# A nanobody against the strands of a DUF4911 protein

How does a binder grip a row of strands where oily side chains, hydroxyl groups, backbone and charges lie side by side? Covering nonpolar surface is generally favorable, but each polar group taken out of water needs a new partner. This site, on a bacterial DUF4911 domain-containing protein, poses that problem to a nanobody of 126 residues.

Target sequence: MSIMRSDVLYLRLARAEVAFFRFLLEACDGLAMFTSLGADQAGREVLCLRFAPGARAEVLRMLDGCAPNCTPKVLA

Starting nanobody: QVQLVESGGALVQPGGSLRLSCAASGFTFSDYLMRWYRQAPGKEREWVAAIVIDINFKTYEDSVKGRFTISRDDARNTVYLQMNSLKPEDTAVYYCAAVNVSHVSGNYGEEDFDHWGQGTQVTVSS

Predicted starting complex, target first:
């Protein structure tokens, strides 16, 4: 059994916002990392955001605070 | 032990249809990113279609968009590739591949996939 498992969130955001979101995460000093899973039919990027289980509340607060610079939608 | 077994490859005429299956065992299906890859003789392996199981998110390589559809059957732990309007250039060995979504970061490629099937041959010939 693994000692620690990452939690994930799936996000959708405009492709133009992805560079800002990456910059934001880099400024958050290891809070979370993401993988781009590709774009949907409307061209919006879908990401898998990974973070330590204890960081979920902080990650959700960061996502709520992204407006108006980006508006990620949590898919799951 | 994770295992992936492809089936359904066949010889078909141009314009025909074929459905490939990738039966998976040994893992929690919903945690995985699954892709179909293909490799034609003398060419590098290329991705074809992908599905993020948990959110049913599907993506396709440009040359197959509108012709191929990836899907899944959770009861059978199986991913499908429905191939319509087949062309000679679709001739290849098709592989399914799987990786736990939590194990990838940044841009990912075929080298990041942990599990591969043996491949199934699709031949489109007039």
């Amino acid at each position: 059994m693994s000692i620690m498992r990452s939690d994930v969130l799936y996000l959708r955001l405009a492709r133009a916002e992805v560079a800002f979101f990456r910059f934001l995460l880099e400024a958050c000093d290891g809070l979370a990392m993401f993988t781009s899973l590709g774009a949907d039919q409307a061209g919006r990027e879908v990401l898998c955001l990974r973070f330590a289980p204890g960081a979920r509340a902080e990650v959700l607060r960061m996502l709520d605070g992204c407006a108006p610079n980006c508006t990620p939608k949590v898919l799951a | 032990q994770v295992q992936l077994v492809e089936s359904g490859g066949a010889l078909v005429q141009p314009g025909g249809s074929l459905r490939l299956s990738c039966a998976a065992s040994g893992f929690t299906f919903s945690d995985y990113l699954m892709r179909w890859y293909r490799q034609a003789p003398g060419k590098e392996r290329e991705w074809v279609a992908a599905i993020v199981i948990d959110i049913n998110f599907k993506t396709y390589e440009d040359s197959v968009k509108g012709r191929f559809t990836i899907s899944r059957d959770d009861a059978r732990n199986t991913v499908y590739l429905q191939m319509n309007s087949l062309k000679p250039e679709d001739t290849a060995v098709y592989y399914c591949a799987a990786v736990n979504v939590s194990h990838v970061s940044g841009n990912y490629g075929e080298e990041d996939f942990d599990h591969w099937g043996q491949g199934t041959q699709v031949t489109v010939s007039s």

All structures and outcomes here are computed predictions, not laboratory measurements. Numbering runs sequentially along each chain and follows no antibody scheme.

At the start, the binder's CDR2 loop rests Val52, Asp54 and Ile55 against target Tyr10, and lays Phe57 over target Leu37 through Asp40 and Val46. Its CDR3 loop meets target Tyr10, Phe34, Thr35, Leu37, Cys48 and Arg50. Each round makes one substitution in the best design so far and is judged against that design.

## Along the target strand from Met33 to Asp40

Does arginine in place of the binder's Tyr108 make it stick better to the target? No, predicted binding is worse. The tyrosine lies against target Thr35 and Leu37, whereas the arginine variant has no reliable modelled pose. A charge plausibly suits this partly oily patch poorly, and the starting design stays.

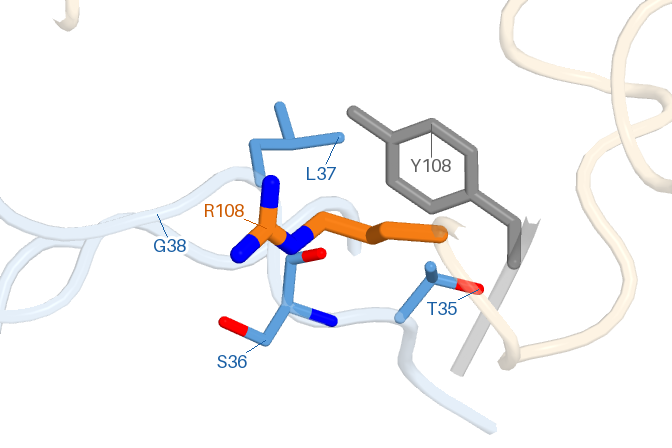
Arginine (orange) in place of binder Tyr108 (gray), with target Thr35, Ser36, Leu37 and Gly38 in blue. Dashes in these pictures mark polar contacts in a single prediction; the text goes by what most predictions agree on, which may be fewer bonds.

Is phenylalanine in place of binder Tyr108 a gain-of-affinity substitution? No, predicted affinity is about unchanged, and tyrosine stays. Without its hydroxyl, the ring still meets target Leu37 but leaves Thr35, and binder Val101 loses contact with target Cys48. The hydroxyl appears to contribute little.

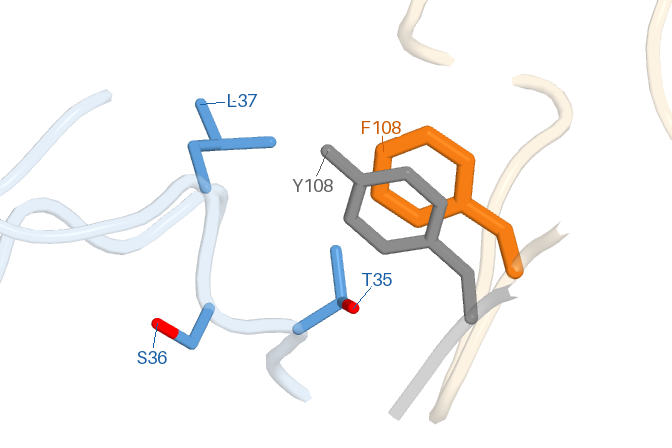
Phenylalanine in place of binder Tyr108, beside target Thr35, Ser36 and Leu37.

In what direction, if any, does isoleucine in place of binder Thr59 move binding? Far downward, in the prediction. Threonine sits against target Gly38, which has no side chain and allows a close approach. Isoleucine adds bulk and removes a hydroxyl, either of which could matter so near the target's backbone, but the variant's pose is too uncertain to tell.

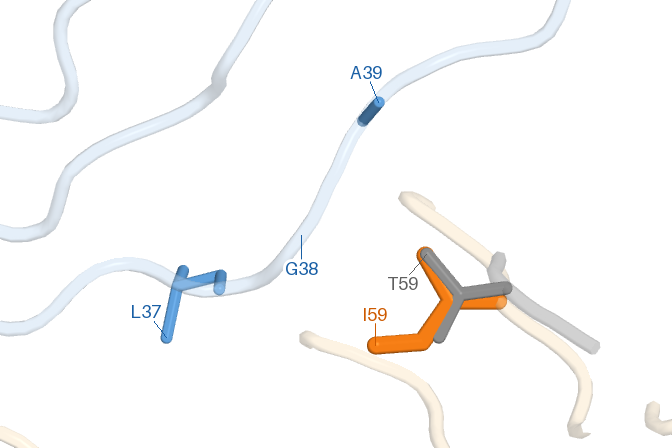
Isoleucine in place of binder Thr59, near target Leu37, Gly38 and Ala39.

Is glutamate in place of binder Gly106 a gain or a loss for binding? A large predicted gain, and this variant becomes the best design so far. Glycine makes a backbone-to-backbone hydrogen bond with target Phe34, while glutamate instead leans on target Met33. Its methylene groups may give the methionine a surface that glycine cannot, and its negative charge may suit the nearby target Arg22, although this round's model shows no salt bridge.

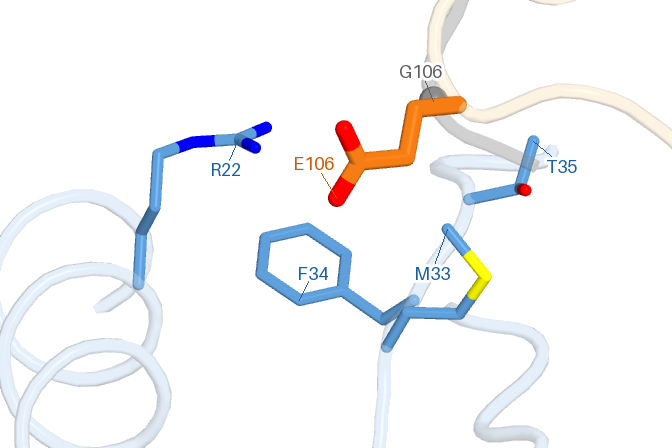
Glutamate in place of binder Gly106, with target Arg22, Met33, Phe34 and Thr35.

Is alanine in place of binder Thr59 expected to increase affinity? No, a decrease is expected. Threonine now only grazes target Leu37, Gly38 and Ala39, and alanine keeps just a faint touch on Leu37. With both a larger and a smaller nonpolar residue faring worse, threonine's size or its hydroxyl seems to matter more than those light contacts suggest.

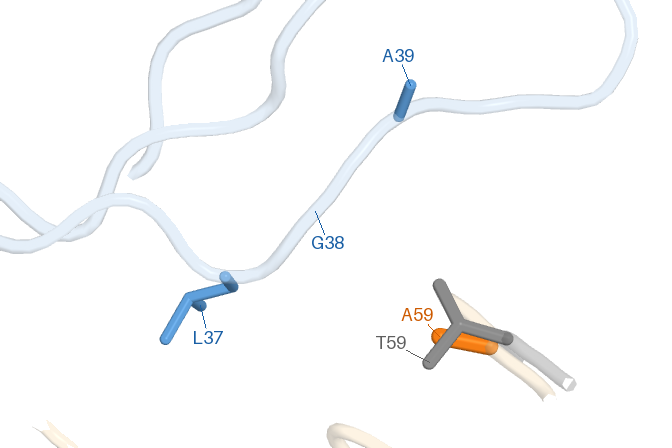
Alanine in place of binder Thr59, near target Leu37, Gly38 and Ala39.

Does tyrosine in place of binder Phe57 give a better hold on the target? No, modelled binding is far worse. Phenylalanine spreads across target Leu37, Gly38, Ala39, Asp40 and Val46, but with tyrosine the binder cannot be placed with confidence. The small glycine and alanine probably form a shelf for the flat ring, where an added hydroxyl may find neither room nor a partner.

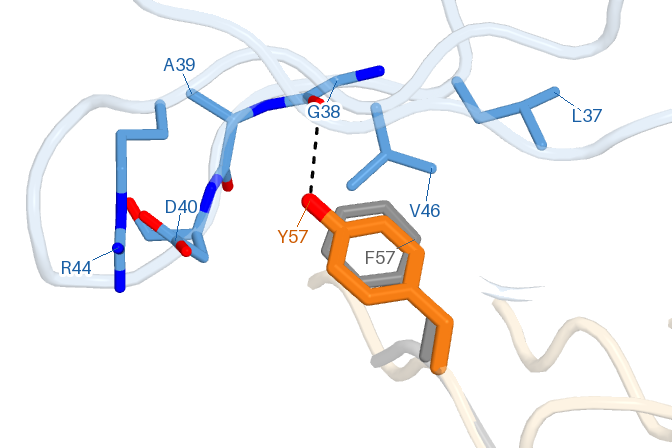
Tyrosine in place of binder Phe57, with target Leu37 through Asp40, Arg44 and Val46.

Is leucine in place of binder Tyr108 a gain-of-affinity substitution? Yes, predicted affinity improves, and Leu108 is carried forward with Glu106. Tyrosine rests on target Thr35 and Leu37, while leucine merely brushes those two and Ser36, so the contacts do not explain the gain. Perhaps a smaller side chain that is still nonpolar lets the loop settle more comfortably.

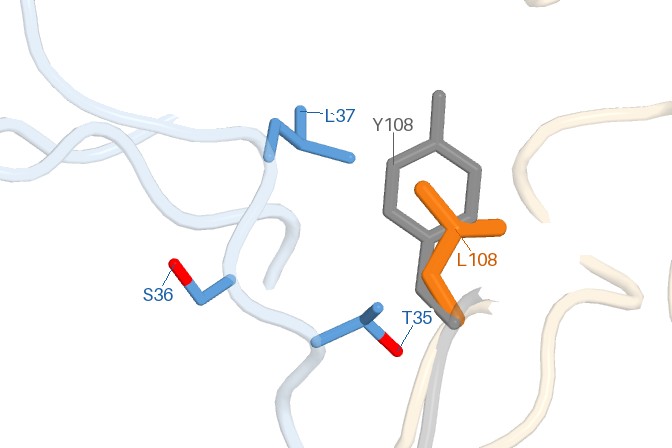
Leucine in place of binder Tyr108, beside target Thr35, Ser36 and Leu37.

Which way, if at all, does glycine in place of binder Glu106 move binding? Steeply downward, by prediction, so glutamate stays. In the best design so far it touches target Met33 and also forms a salt bridge with target Arg22. Glycine gives up both for backbone hydrogen bonds to target Phe34 and Thr35. Binder Val104 and Leu108 also gain contacts with that threonine, while binder Val101 leaves target Tyr10. The new backbone bonds apparently cannot make up for the glutamate side chain.

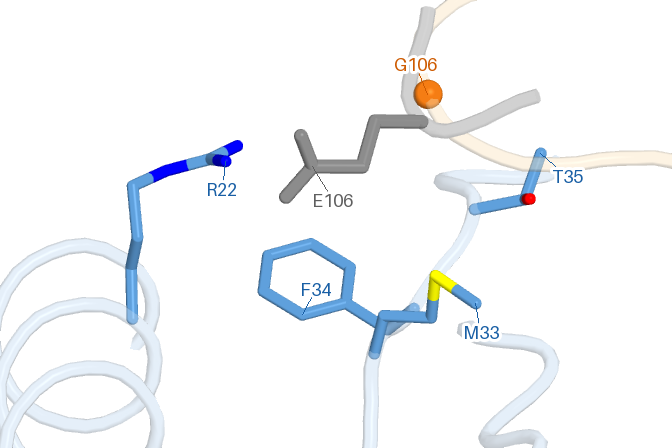
Glycine in place of binder Glu106, with target Arg22, Met33, Phe34 and Thr35.

## Around target Val8, Tyr10 and Val46

Would lysine in place of binder Ser102 be a gain or a loss? Neither: predicted binding is about level, and serine is kept. Serine lightly touches target Val8 and Arg50, while lysine reaches target Ser6 and bonds to Arg50 through its backbone. Losses elsewhere may cancel this, as binder Val101 leaves target Tyr10 and Cys48, and binder Glu106 loses its salt bridge.

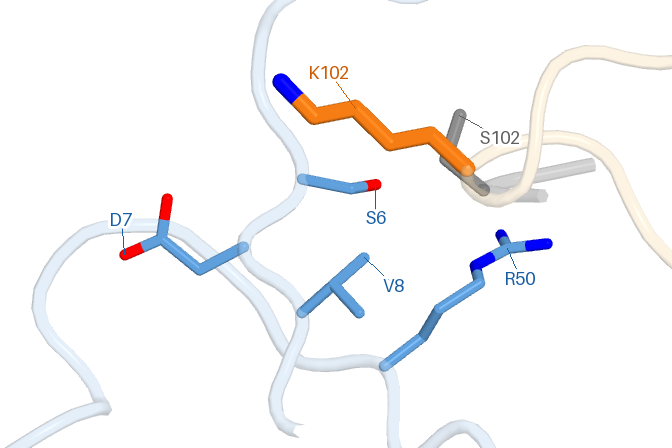
Lysine in place of binder Ser102, near target Ser6, Asp7, Val8 and Arg50.

Is leucine in place of binder Ile55 expected to raise affinity? No, it is expected to lower it. Leucine keeps isoleucine's contact with target Tyr10 and adds target Leu75, but binder Val101 comes away from target Tyr10 and Cys48. Moving the side chain's branch point may disturb the fit around the tyrosine. Since the same Val101 losses carry no net cost in the preceding round, the contacts leave the cause open.

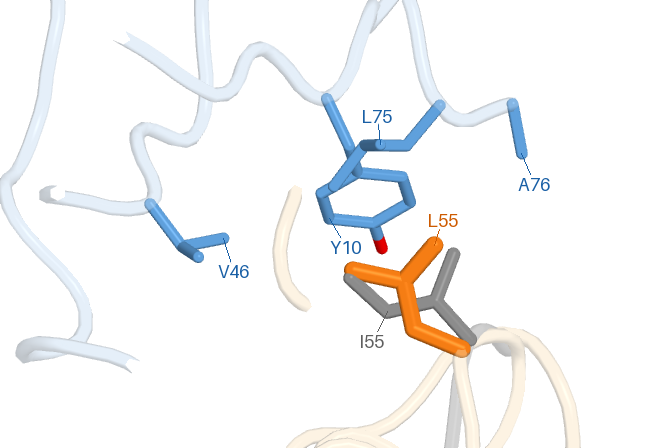
Leucine in place of binder Ile55, with target Tyr10, Val46, Leu75 and Ala76.

Does arginine in place of the binder's Phe57 help it stick? No, computed binding is far worse, and no dependable pose emerges. The ring that covers target Leu37 through Asp40 and Val46 gives way to a long, charged chain. Although target Asp40 offers an opposite charge, taking arginine out of water onto this mostly nonpolar shelf probably costs too much.

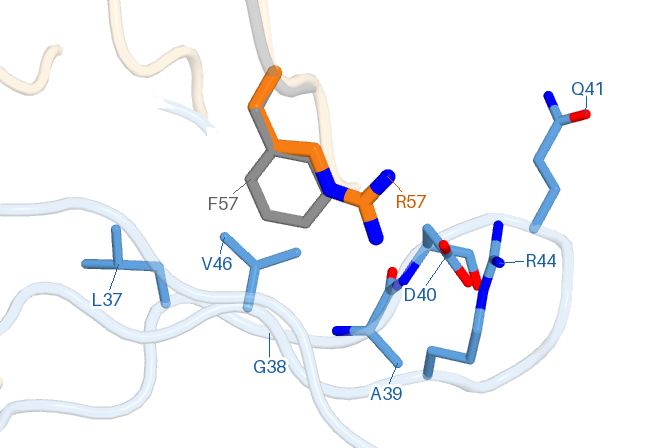
Arginine in place of binder Phe57, overlaid on the earlier design's pose, with target Leu37 through Gln41, Arg44 and Val46.

Is histidine in place of binder Ser102 a gain-of-affinity substitution? No, predicted affinity stays about the same, and serine remains. Where serine only skims target Val8 and Arg50, histidine lies along target Arg5 through Val8. It forms hydrogen bonds to target Arg5, to the backbone of target Ser6 and, through its own backbone, to target Arg50. Binder Asp31 gains a salt bridge with target Arg5, while binder Val101 leaves target Tyr10 and Cys48. The added polar contacts may do little more than replace bonds to water.

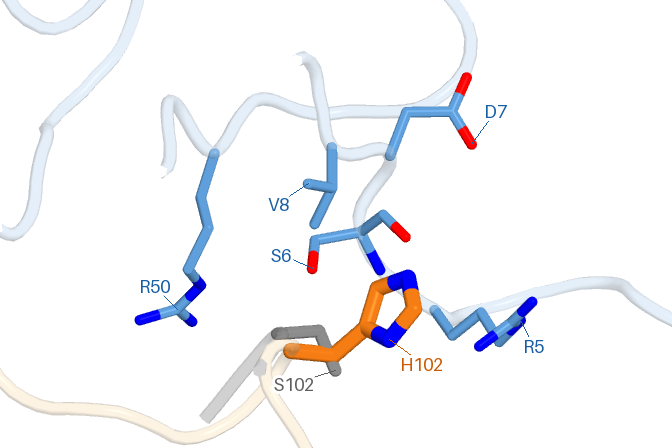
Histidine in place of binder Ser102, with target Arg5 through Val8 and Arg50.

## Target Thr35, Arg50 and the neighboring shelf

In what direction, if any, does aspartate in place of binder Val104 shift binding? Downward, as modelled. Valine rests on target Thr35 and makes a backbone hydrogen bond to target Arg50, and aspartate trades both for a salt bridge with that arginine. Binder Glu106 gains contacts with target Arg22, Phe34 and Ser36, while binder Val101 leaves target Tyr10. The charge pair seems not to repay the loss of nonpolar cover on the threonine.

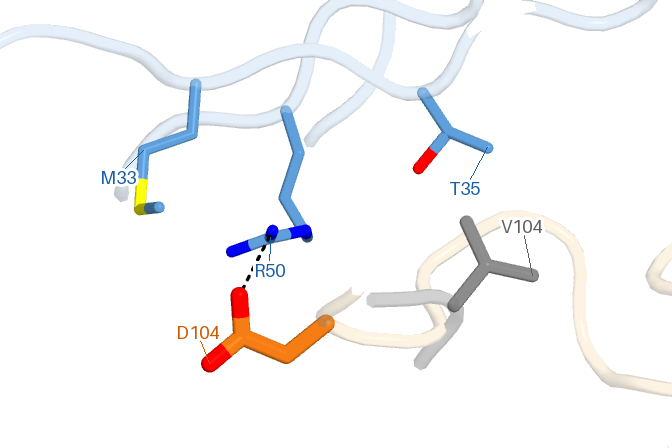
Aspartate in place of binder Val104, near target Met33, Thr35 and Arg50.

Is serine in place of binder Phe57 a gain or a loss? A predicted loss. The ring's broad contact shrinks to a light touch on target Val46 and Leu75. Binder Trp47 now meets target Gly38, binder Ile55 meets target Leu75, and binder Thr59 bonds to the backbone of target Leu37, while binder Asp54 and Val101 lose target Tyr10 and Cys48, respectively. Serine may be small enough to let its neighbors partly fill the gap, which would fit a milder drop than with tyrosine or arginine.

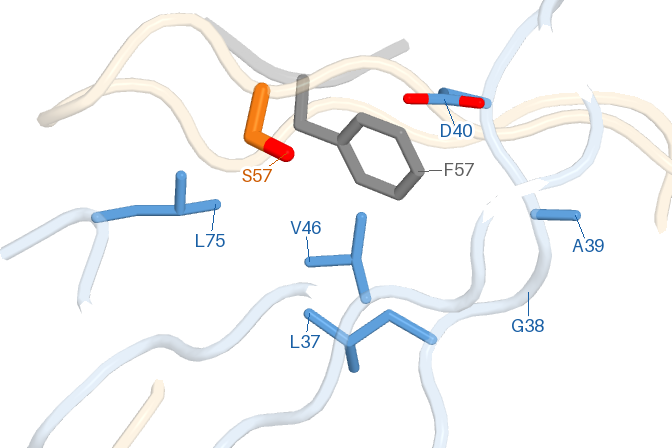
Serine in place of binder Phe57, with target Leu37 through Asp40, Val46 and Leu75.

Is arginine in place of binder Val104 expected to increase affinity? No, a decrease is expected. The backbone bond to target Arg50 survives, but the contact with target Thr35 goes, and a positive charge arrives near another. Binder Val52 also leaves target Tyr10, although binder Asp54 gains a hydrogen bond to it and binder Glu106 picks up target Phe34 and Ser36. As both charges fare worse than valine, the position seems to prefer a nonpolar side chain.

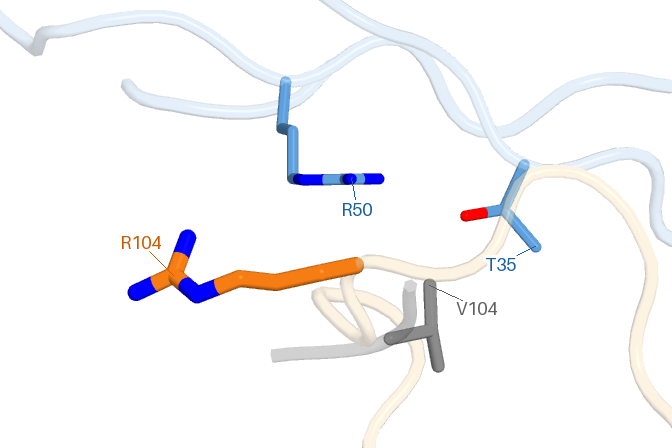
Arginine in place of binder Val104, beside target Thr35 and Arg50.

Does aspartate in place of the binder's Leu108 make it stick better? No, predicted binding is far worse. Leucine only brushes target Thr35, Ser36 and Leu37, yet aspartate leaves the complex without a trustworthy pose. Together with the arginine result at this position, that suggests even a light contact can be a costly place for a charge.

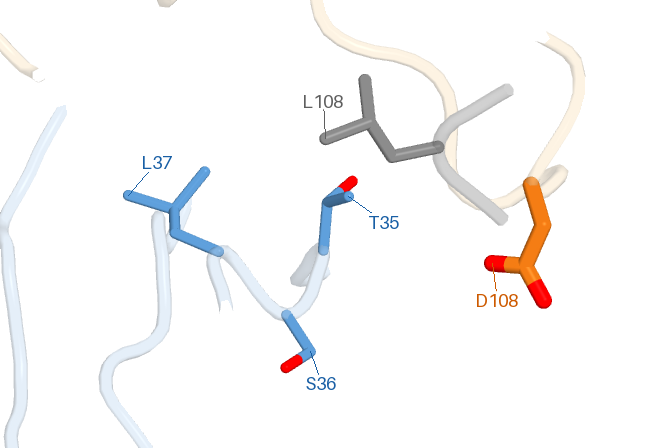
Aspartate in place of binder Leu108, beside target Thr35, Ser36 and Leu37.

Is leucine in place of binder Val104 a gain-of-affinity substitution? Yes, predicted affinity improves, and leucine is kept. It retains valine's contact with target Thr35 and backbone bond to target Arg50, and extends to target Cys48. Binder Asp31 gains a salt bridge with target Arg5, while binder Glu106 loses its bridge to target Arg22 and binder Val101 leaves target Tyr10. The longer nonpolar reach is a plausible cause, though these other shifts may contribute.

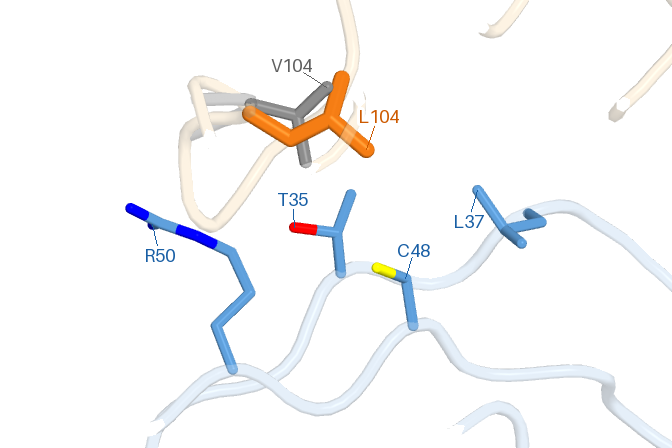
Leucine in place of binder Val104, with target Thr35, Leu37, Cys48 and Arg50.

## The whole interface

The best design overall carries leucine in place of Val104, glutamate in place of Gly106 and leucine in place of Tyr108. Its interface is modelled with confidence, and it is predicted to bind far better than the starting design.

Its sequence: QVQLVESGGALVQPGGSLRLSCAASGFTFSDYLMRWYRQAPGKEREWVAAIVIDINFKTYEDSVKGRFTISRDDARNTVYLQMNSLKPEDTAVYYCAAVNVSHLSENLGEEDFDHWGQGTQVTVSS

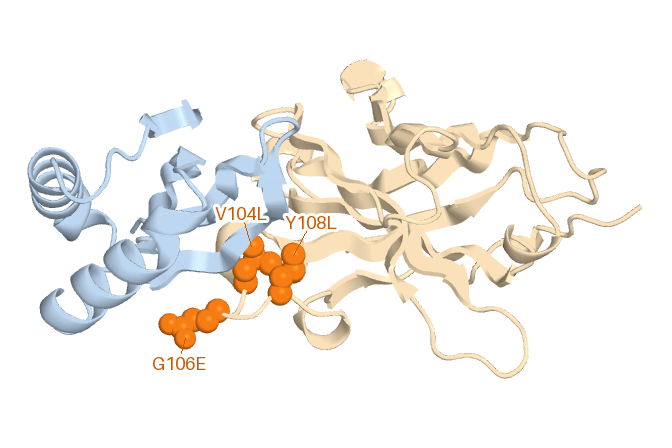
The final complex, with the target in pale blue, the binder in pale orange and the side chains that differ from the start as orange spheres.

What does this target want from a binder? In CDR2, the predictions favor phenylalanine at binder position 57, covering target Leu37 through Asp40 and Val46. They also favor keeping threonine at binder position 59 and isoleucine at 55, the latter joining binder Val52 and Asp54 around target Tyr10.

In CDR3, they strongly favor glutamate over glycine at position 106, where contact with target Met33 is more consistent than the salt bridge to target Arg22. Leucine is preferred at binder position 104, spanning target Thr35 and Cys48, and at 108, although that residue makes no substantial contact in the final model. Binder position 102 accepts serine, lysine and histidine about equally.

The predictions argue against either charge at binder positions 104 and 108, and against a hydroxyl or a positive charge at 57. They also warn against choosing a side chain simply because it adds contacts, since an extra hydrogen bond or salt bridge can accompany unchanged or weaker predicted binding.